The target was the hydrogenase maturation factor HypA.

Target sequence: MHEWALAEAVVETVLKEAGKENLKEIVRVKVMVGELQQIELDVFNFAMENILQQGGGALSMEKISLEVDKCVLRCKVCGEDWYYSDSLQDLSEEDSEAIHFVPEVAHVYVRCPRCGSPDFEITSGRGVWIDYIEGEK

Starting nanobody, numbered sequentially along its chain: QVQLQESGGGLVQAGGSLRLSCAASGYIPDDYFMAWYRQAPGKEREFVAAIIGENLALYADSVKGRFTISRDNAKNTVYLQMNSLKPEDTAVYYCAASENLFGGDPDYWGQGTQVTVSS

Modelled complex:
Amino acid sequence: MHEWALAEAVVETVLKEAGKENLKEIVRVKVMVGELQQIELDVFNFAMENILQQGGGALSMEKISLEVDKCVLRCKVCGEDWYYSDSLQDLSEEDSEAIHFVPEVAHVYVRCPRCGSPDFEITSGRGVWIDYIEGEK
Amino acid sequence: QVQLQESGGGLVQAGGSLRLSCAASGYIPDDYFMAWYRQAPGKEREFVAAIIGENLALYADSVKGRFTISRDNAKNTVYLQMNSLKPEDTAVYYCAASENLFGGDPDYWGQGTQVTVSS
């Protein structure tokens, strides 16, 4: 359900943006999916494929690359950057599941790998967006 | 107030061609899809083709390669060129204008034009 509505919105947005630029052909599209969006990529890809089968022509799956934007954390104390996924490797299964269901509790479990501070910010890994649309005019 | 008026329907033999026109009166925003739908007797209305901008077209699999949607913005008109017609293409064809292509009904509909393909 969530992935299907998102896939419809992505396809529609690509077509509207390409139409706004008066492109004659769409050659390539790059879609970014933030790691923290909790999108099931297999479900999202399946939805995209089905939508494009129904309205094929200007856009097809081979023109779409989908990339995960990894979540990067930054220590507010020492400035160290690290991947959220790396922090999960050091946690117990129970603590990792707590963050998975309630991401806002990450500050309880996750610590800067350099200085140990729990005071960090999220610098990437949110959102779903179209990185670029490449086409011919 | 937008009004859409289809024309160009008729009777044609299988393998033949027809060109449908849809003239729009009133303002349709530039970010709207212009589309064709069709409804055969006893069937649900189904998507045929859509265009956005000047050149970006989408087609149902059943008509891809045989039908071409195009538009003339100076005349505020959308066309559907239908080639290699088959008896299963027999339907009332409707022009539509829609802000969203998926997840709902179009905002505006024409009255429809009958296309009949004889074997």
């Amino acid at each position: 359900m969530h992935e299907w509505a998102l896939a419809e919105a992505v396809v529609e947005t690509v077509l509207k943006e390409a139409g706004k630029e008066n492109l004659k052909e769409i050659v390539r599209v790059k879609v970014m999916v933030g790691e923290l969006q909790q999108i099931e990529l297999d479900v999202f890809n399946f939805a995209m494929e089905n939508i494009l089968q129904q309205g094929g022509g200007a856009l097809s799956m081979e023109k779409i690359s989908l990339e995960v934007d990894k979540c990067v954390l930054r220590c507010k104390v020492c400035g160290e950057d690290w991947y959220y996924s790396d922090s999960l490797q050091d946690l117990s299964e129970e603590d990792s599941e707590a963050i998975h269901f309630v991401p806002e509790v990450a500050h309880v479990y996750v610590r800067c790998p350099r200085c140990g501070s729990p005071d960090f910010e999220i610098t990437s890994g949110r959102g779903v967006w179209i990185d670029y649309i490449e086409g011919e005019k | 107030q937008v009004q859409l008026q289809e024309s160009g329907g008729g009777l044609v033999q299988a393998g033949g061609s027809l060109r449908l026109s849809c003239a729009a009166s009133g303002y349709i925003p530039d970010d709207y899809f212009m589309a064709w739908y069709r409804q055969a007797p006893g069937k649900e209305r189904e998507f045929v083709a859509a265009i956005i901008g000047e050149n970006l077209a989408l087609y149902a699999d059943s008509v891809k390669g045989r039908f071409t949607i195009s538009r003339d913005n100076a005349k505020n008109t959308v066309y559907l060129q239908m080639n290699s017609l088959k008896p299963e293409d027999t339907a009332v064809y409707y022009c539509a204008a829609s802000e969203n292509l998926f997840g709902g009904d179009p905002d505006y509909w024409g009255q429809g034009t009958q296309v009949t393909v004889s074997s």

All structures and binding outcomes here are computed predictions, with no affinity measurements behind them.

The first variant combined E99Y, N100K and F102W in the nanobody's CDR3 loop and was predicted to bind worse than the start. Originally, E99 made a backbone hydrogen bond with HypA's K16, N100 rested against its E12, and F102 covered its helical residues E8, V11, E12 and I51. The variant could not be placed reliably, so contacts could not explain the decline.

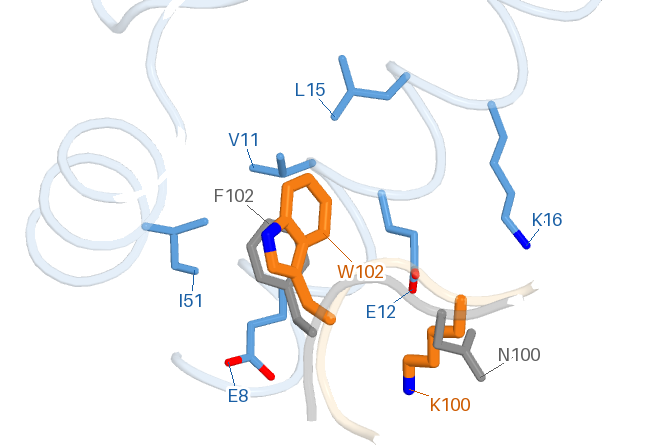
F102W and N100K overlaid on the earlier pose near target E8, E12 and I51, with old side chains gray, new ones orange and target residues blue. Here and below, any dashes link polar atoms that lie close in one sampled model; a bond that most other predictions lack is treated as absent in the text.

I52V and L56R, both in CDR2, were predicted to impair binding severely relative to the start. I52 had touched target L15 and K16, while L56 sat among target A18, I26 and A58. That nonpolar patch seemed a poor home for a charged arginine, though no dependable pose emerged to test the idea.

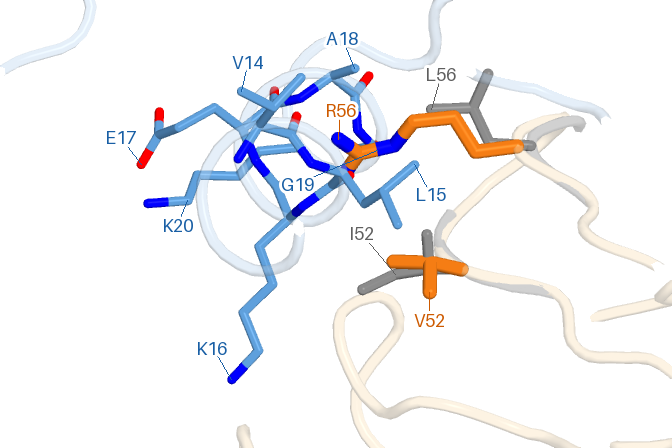
L56R and I52V overlaid on the earlier pose near target L15, K16 and A18.

Pairing N55F with L56I was predicted to be beneficial. Where N55 had contacted only target K24, the phenylalanine ring also lay along the neighboring loop residues N22 and L23. I56 retained target A18 and I26 while trading target A58 for L23, and the nanobody's I52 gained target G19. Broader packing around this loop may have helped, although neither mutation was tested alone. Both were carried forward in the best design so far.

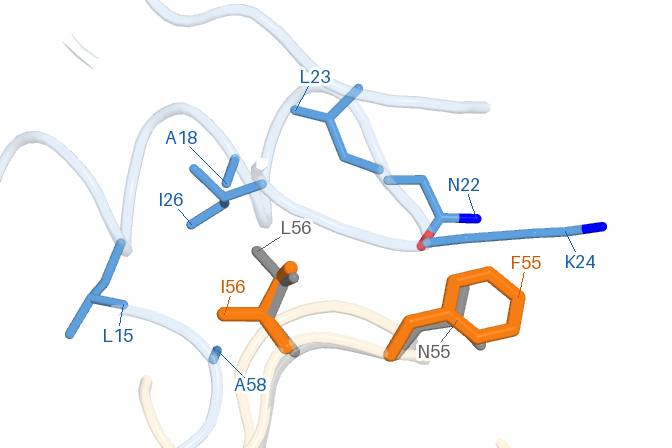
N55F and L56I beside target A18, N22, L23, K24 and I26.

On that background, I52F, F55D and N100R were predicted to be strongly deleterious. They enlarged the side chain facing target L15, K16 and G19, replaced the new ring with a small acid, and put a positive charge at the position facing target E12. Crowding or lost packing were plausible causes, but the new arrangement was uncertain.

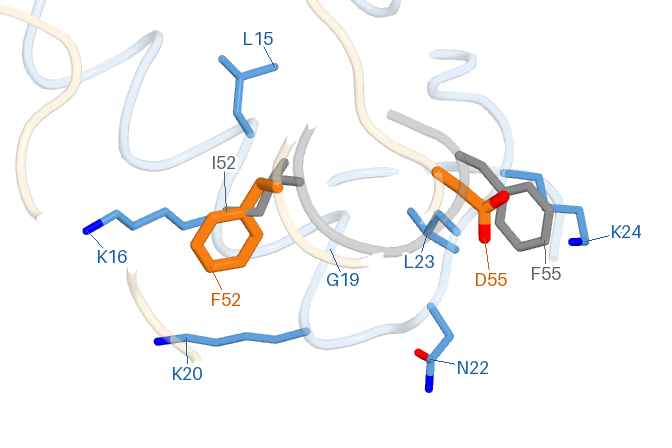
I52F and F55D near target L15, G19, N22 and K24.

A variant carrying F55N, N100E and F102H was predicted to bind far worse than the best design so far. Both phenylalanines gave way to more polar residues, and an acid now occupied the position beside target E12. Weaker nonpolar packing and charge repulsion could both have contributed, though there was no trustworthy model of the complex.

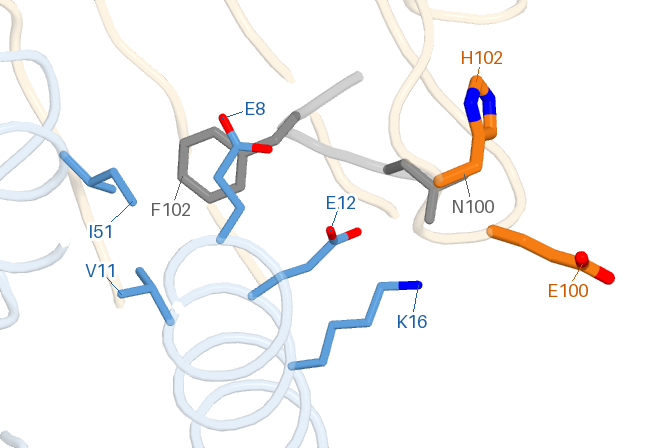
F102H and N100E overlaid on the earlier pose near target E8, V11, E12 and I51.

Next came I52L, I56Y and Y59L, together predicted to impair binding greatly. I56 had nestled against target A18, L23 and I26, where tyrosine may have been too large. Y59 had bonded to target G56 through its backbone, which leucine could in principle also do. The variant's own contacts remained unresolved.

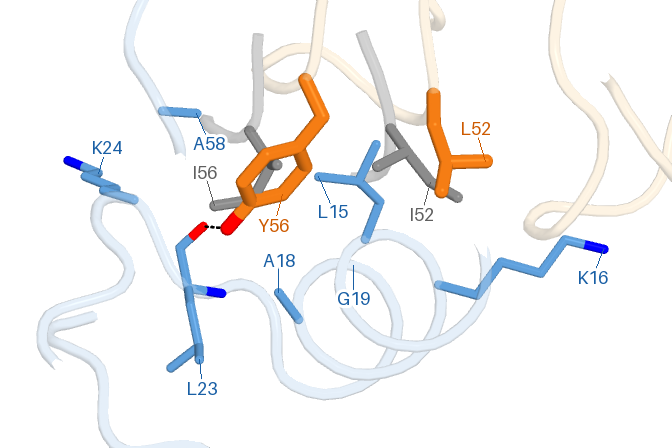
I56Y and I52L near target L15, A18, L23 and A58.

Combining D31Y in CDR1 with F102N was predicted to be highly deleterious. The nanobody adopted a different pose. D31 had only grazed target K16, but Y31 packed against and hydrogen-bonded to target R126. N102 bonded to target H2, leaving the patch that phenylalanine had covered. These new contacts apparently did not compensate for the original fit.

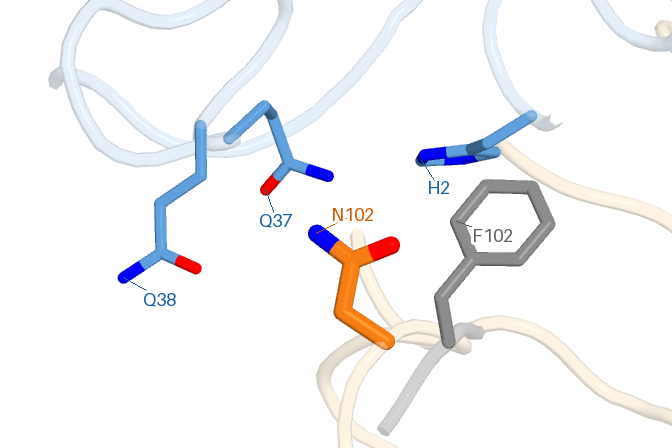
F102N near target H2, Q37 and Q38, with the old binder overlaid on the new pose.

With I52F, F55G and I56L, the nanobody was predicted to bind much worse. F52 reached target K20 instead of G19, G55 merely brushed target L23, and L56 shifted from target A18 and L23 toward K24 and A58. Although the nanobody's D31 gained a backbone hydrogen bond to target K16, E54 lost one to target N22, as did A57 to target A58. The combination seemed to loosen CDR2 beyond the mutated positions.

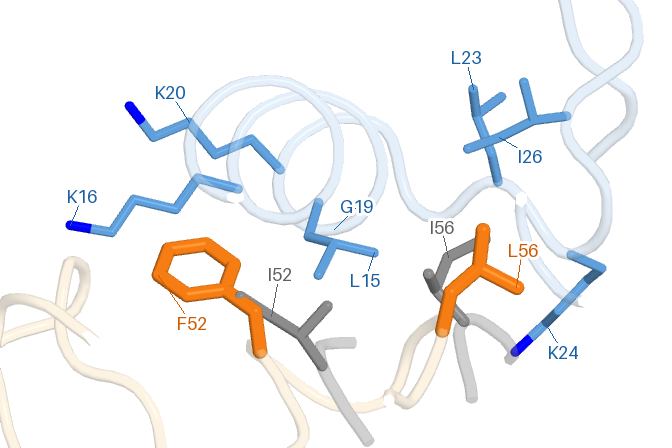
I56L and I52F among target L15, K20, K24 and I26.

I52Y, E54G and N100R were predicted to impair binding sharply. E54 had packed against target N22 and hydrogen-bonded to it. Glycine removed that side chain, while tyrosine added bulk at the position facing target L15 and G19. Either might have disturbed CDR2, but no reliable structure showed how.

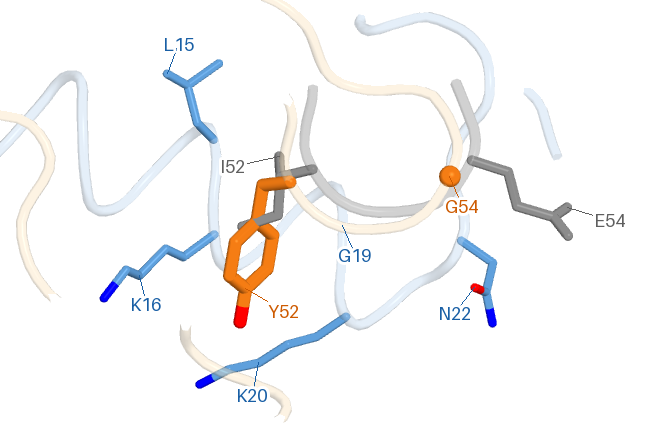
I52Y and E54G near target L15, G19 and N22.

The combination of F33L, F55R and Y59A was predicted to be very deleterious. F33 in CDR1 had lain across target E12, L15 and K16, F55 along target N22 to K24, and Y59 beside target G56. Each mutation removed an aromatic ring, possibly costing packing surface, though the resulting pose was uncertain.

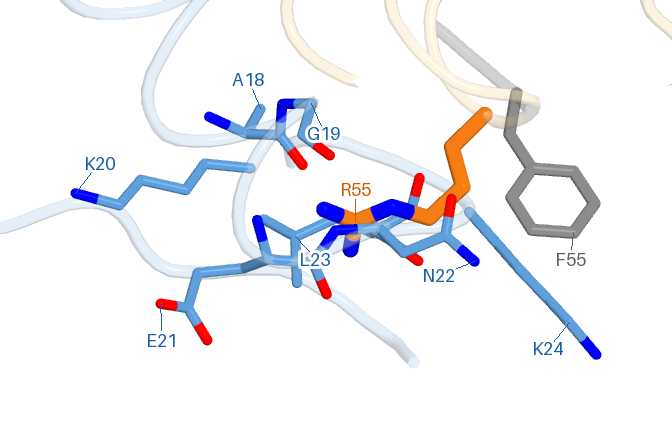
F55R overlaid on the earlier pose near target N22, L23 and K24.

Much worse binding was predicted for Y59W, E99W and F102K. The tryptophans replaced residues involved in backbone hydrogen bonds with target G56 and K16, and lysine brought charge to the position facing target V11 and I51. Without a credible placement, the cause stayed open.

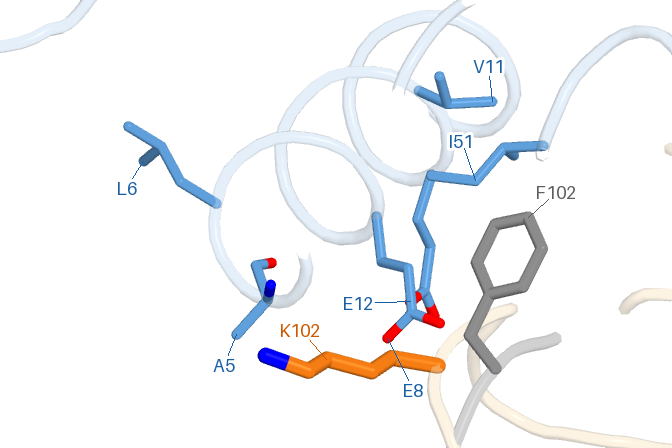
F102K overlaid on the earlier pose near target E8, V11 and I51.

L58W, N100Y and F102Y, also made on the N55F/L56I design, were predicted to improve binding. The nanobody's L58 had touched target L15 and G55. Tryptophan kept both and extended to target V11, L52, G56 and L59, a largely nonpolar surface suited to a broad ring. Y100 stayed against target E12, while Y102 kept target E8, gave up V11 and I51, and made a backbone hydrogen bond with E12. Elsewhere, I56 gained target L15, and framework residue D61 formed a backbone bond with target Q54.

The tryptophan's reach offered an appealing explanation, but its effect was not isolated. All three mutations joined the best design so far.

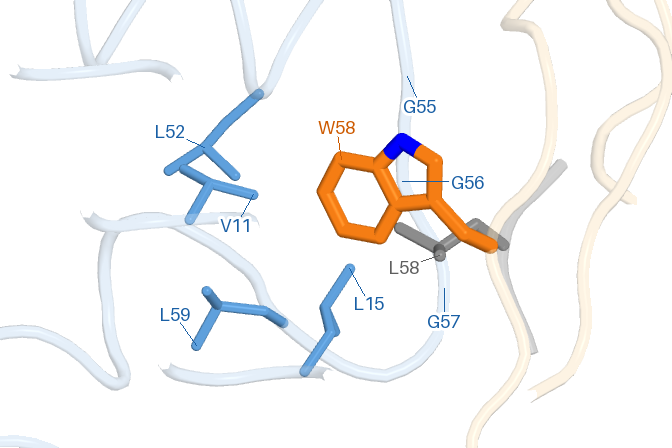
L58W among target V11, L15, L52, G55 and L59.

From there, Y100F, L101D and Y102F were predicted to be strongly deleterious. L101 had packed against target E12 and made a backbone hydrogen bond with it, whereas aspartate brought a like charge close to that glutamate. F100 added target L15 and F102 recovered target V11 and I51, but the nanobody's F33 lost target L15 and K16. Repulsion and disturbed packing may have outweighed the gains.

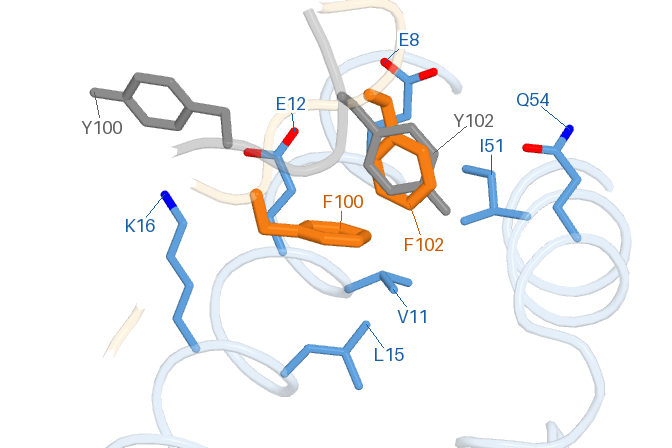
Y102F and Y100F near target V11, E12, L15 and I51.

Introducing Y100D, L101Y and Y102K gave a variant predicted to bind worse than the best design so far. Some contacts looked attractive: Y101 kept the backbone bond to target E12 while reaching target V11, L15 and I51, and K102 formed a salt bridge with target E8. However, D100 replaced ring packing with a negative charge beside target E12, and I56 lost target L15 and A18, perhaps offsetting those additions.

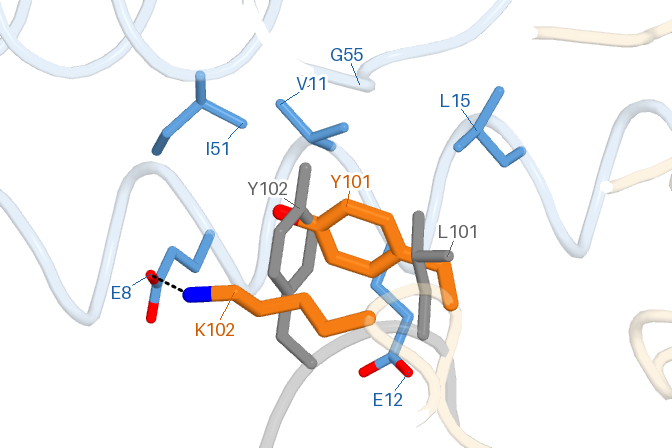
L101Y and Y102K near target E8, V11, E12 and L15.

F55S, Y100R and Y102K were predicted to impair binding severely. R100 formed a salt bridge with target E12, and K102 packed against target E8. Serine, however, kept only target K24 from the stretch F55 had covered, and neighboring E54 lost its hold on target N22. Complementary charge in CDR3 apparently could not make up for these CDR2 losses and the missing tyrosines.

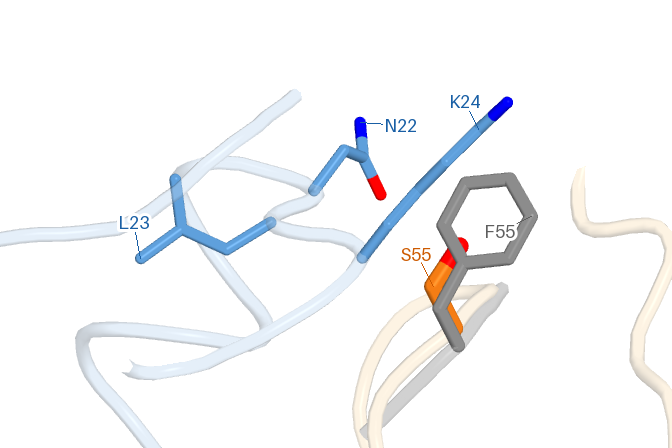
F55S beside target N22, L23 and K24.

A variant with I52M, G53Y and Y59T was predicted to bind far worse. I52 had contacted target K16 and G19, and Y59 had bonded to the backbone of target G56. G53 had just skimmed target G19 and N22, so tyrosine may have lacked room or altered the loop's shape. The model was too uncertain to tell.

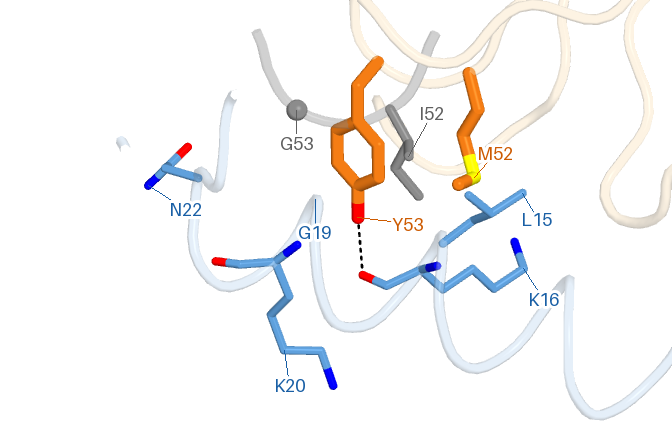
I52M and G53Y near target K16, G19 and N22.

The best design overall carried N55F, L56I, L58W, N100Y and F102Y. It was predicted to bind far better than the start, with moderate confidence in its modelled interface.

Final sequence: QVQLQESGGGLVQAGGSLRLSCAASGYIPDDYFMAWYRQAPGKEREFVAAIIGEFIAWYADSVKGRFTISRDNAKNTVYLQMNSLKPEDTAVYYCAASEYLYGGDPDYWGQGTQVTVSS

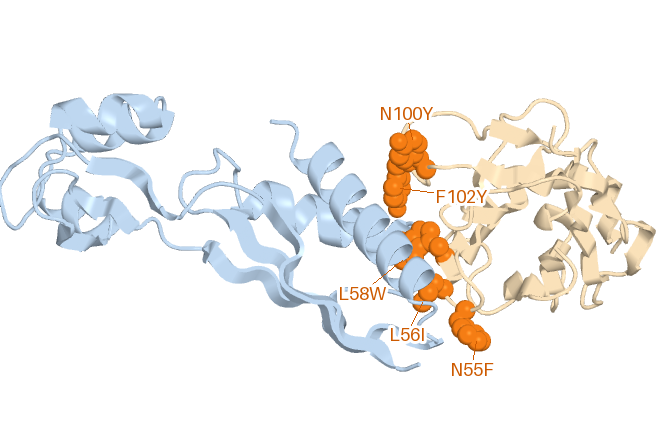
The final complex, with HypA pale blue, the nanobody pale orange and side chains that differ from the start as orange spheres.

Against HypA, the predictions favored broad nonpolar packing from CDR2: phenylalanine at 55 along target N22 to K24, a branched aliphatic residue at 56 against target A18 and I26, and tryptophan at 58 across target V11, L15 and L52. The favored designs kept F33 and I52 against the helix bearing target K16, E54 beside target N22, and backbone bonds from A57 and Y59 to target A58 and G56. In CDR3, the preferred combination was uncharged, with tyrosines at 100 and 102 flanking L101 near target E8 and E12.

The predictions disfavored variants with acids beside target E12, bulky rings at nanobody positions 52 or 53, or small or charged residues at 55, and new salt bridges did not rescue the variants that formed them. Because mutations always came in groups, these preferences applied most firmly to the combinations tested.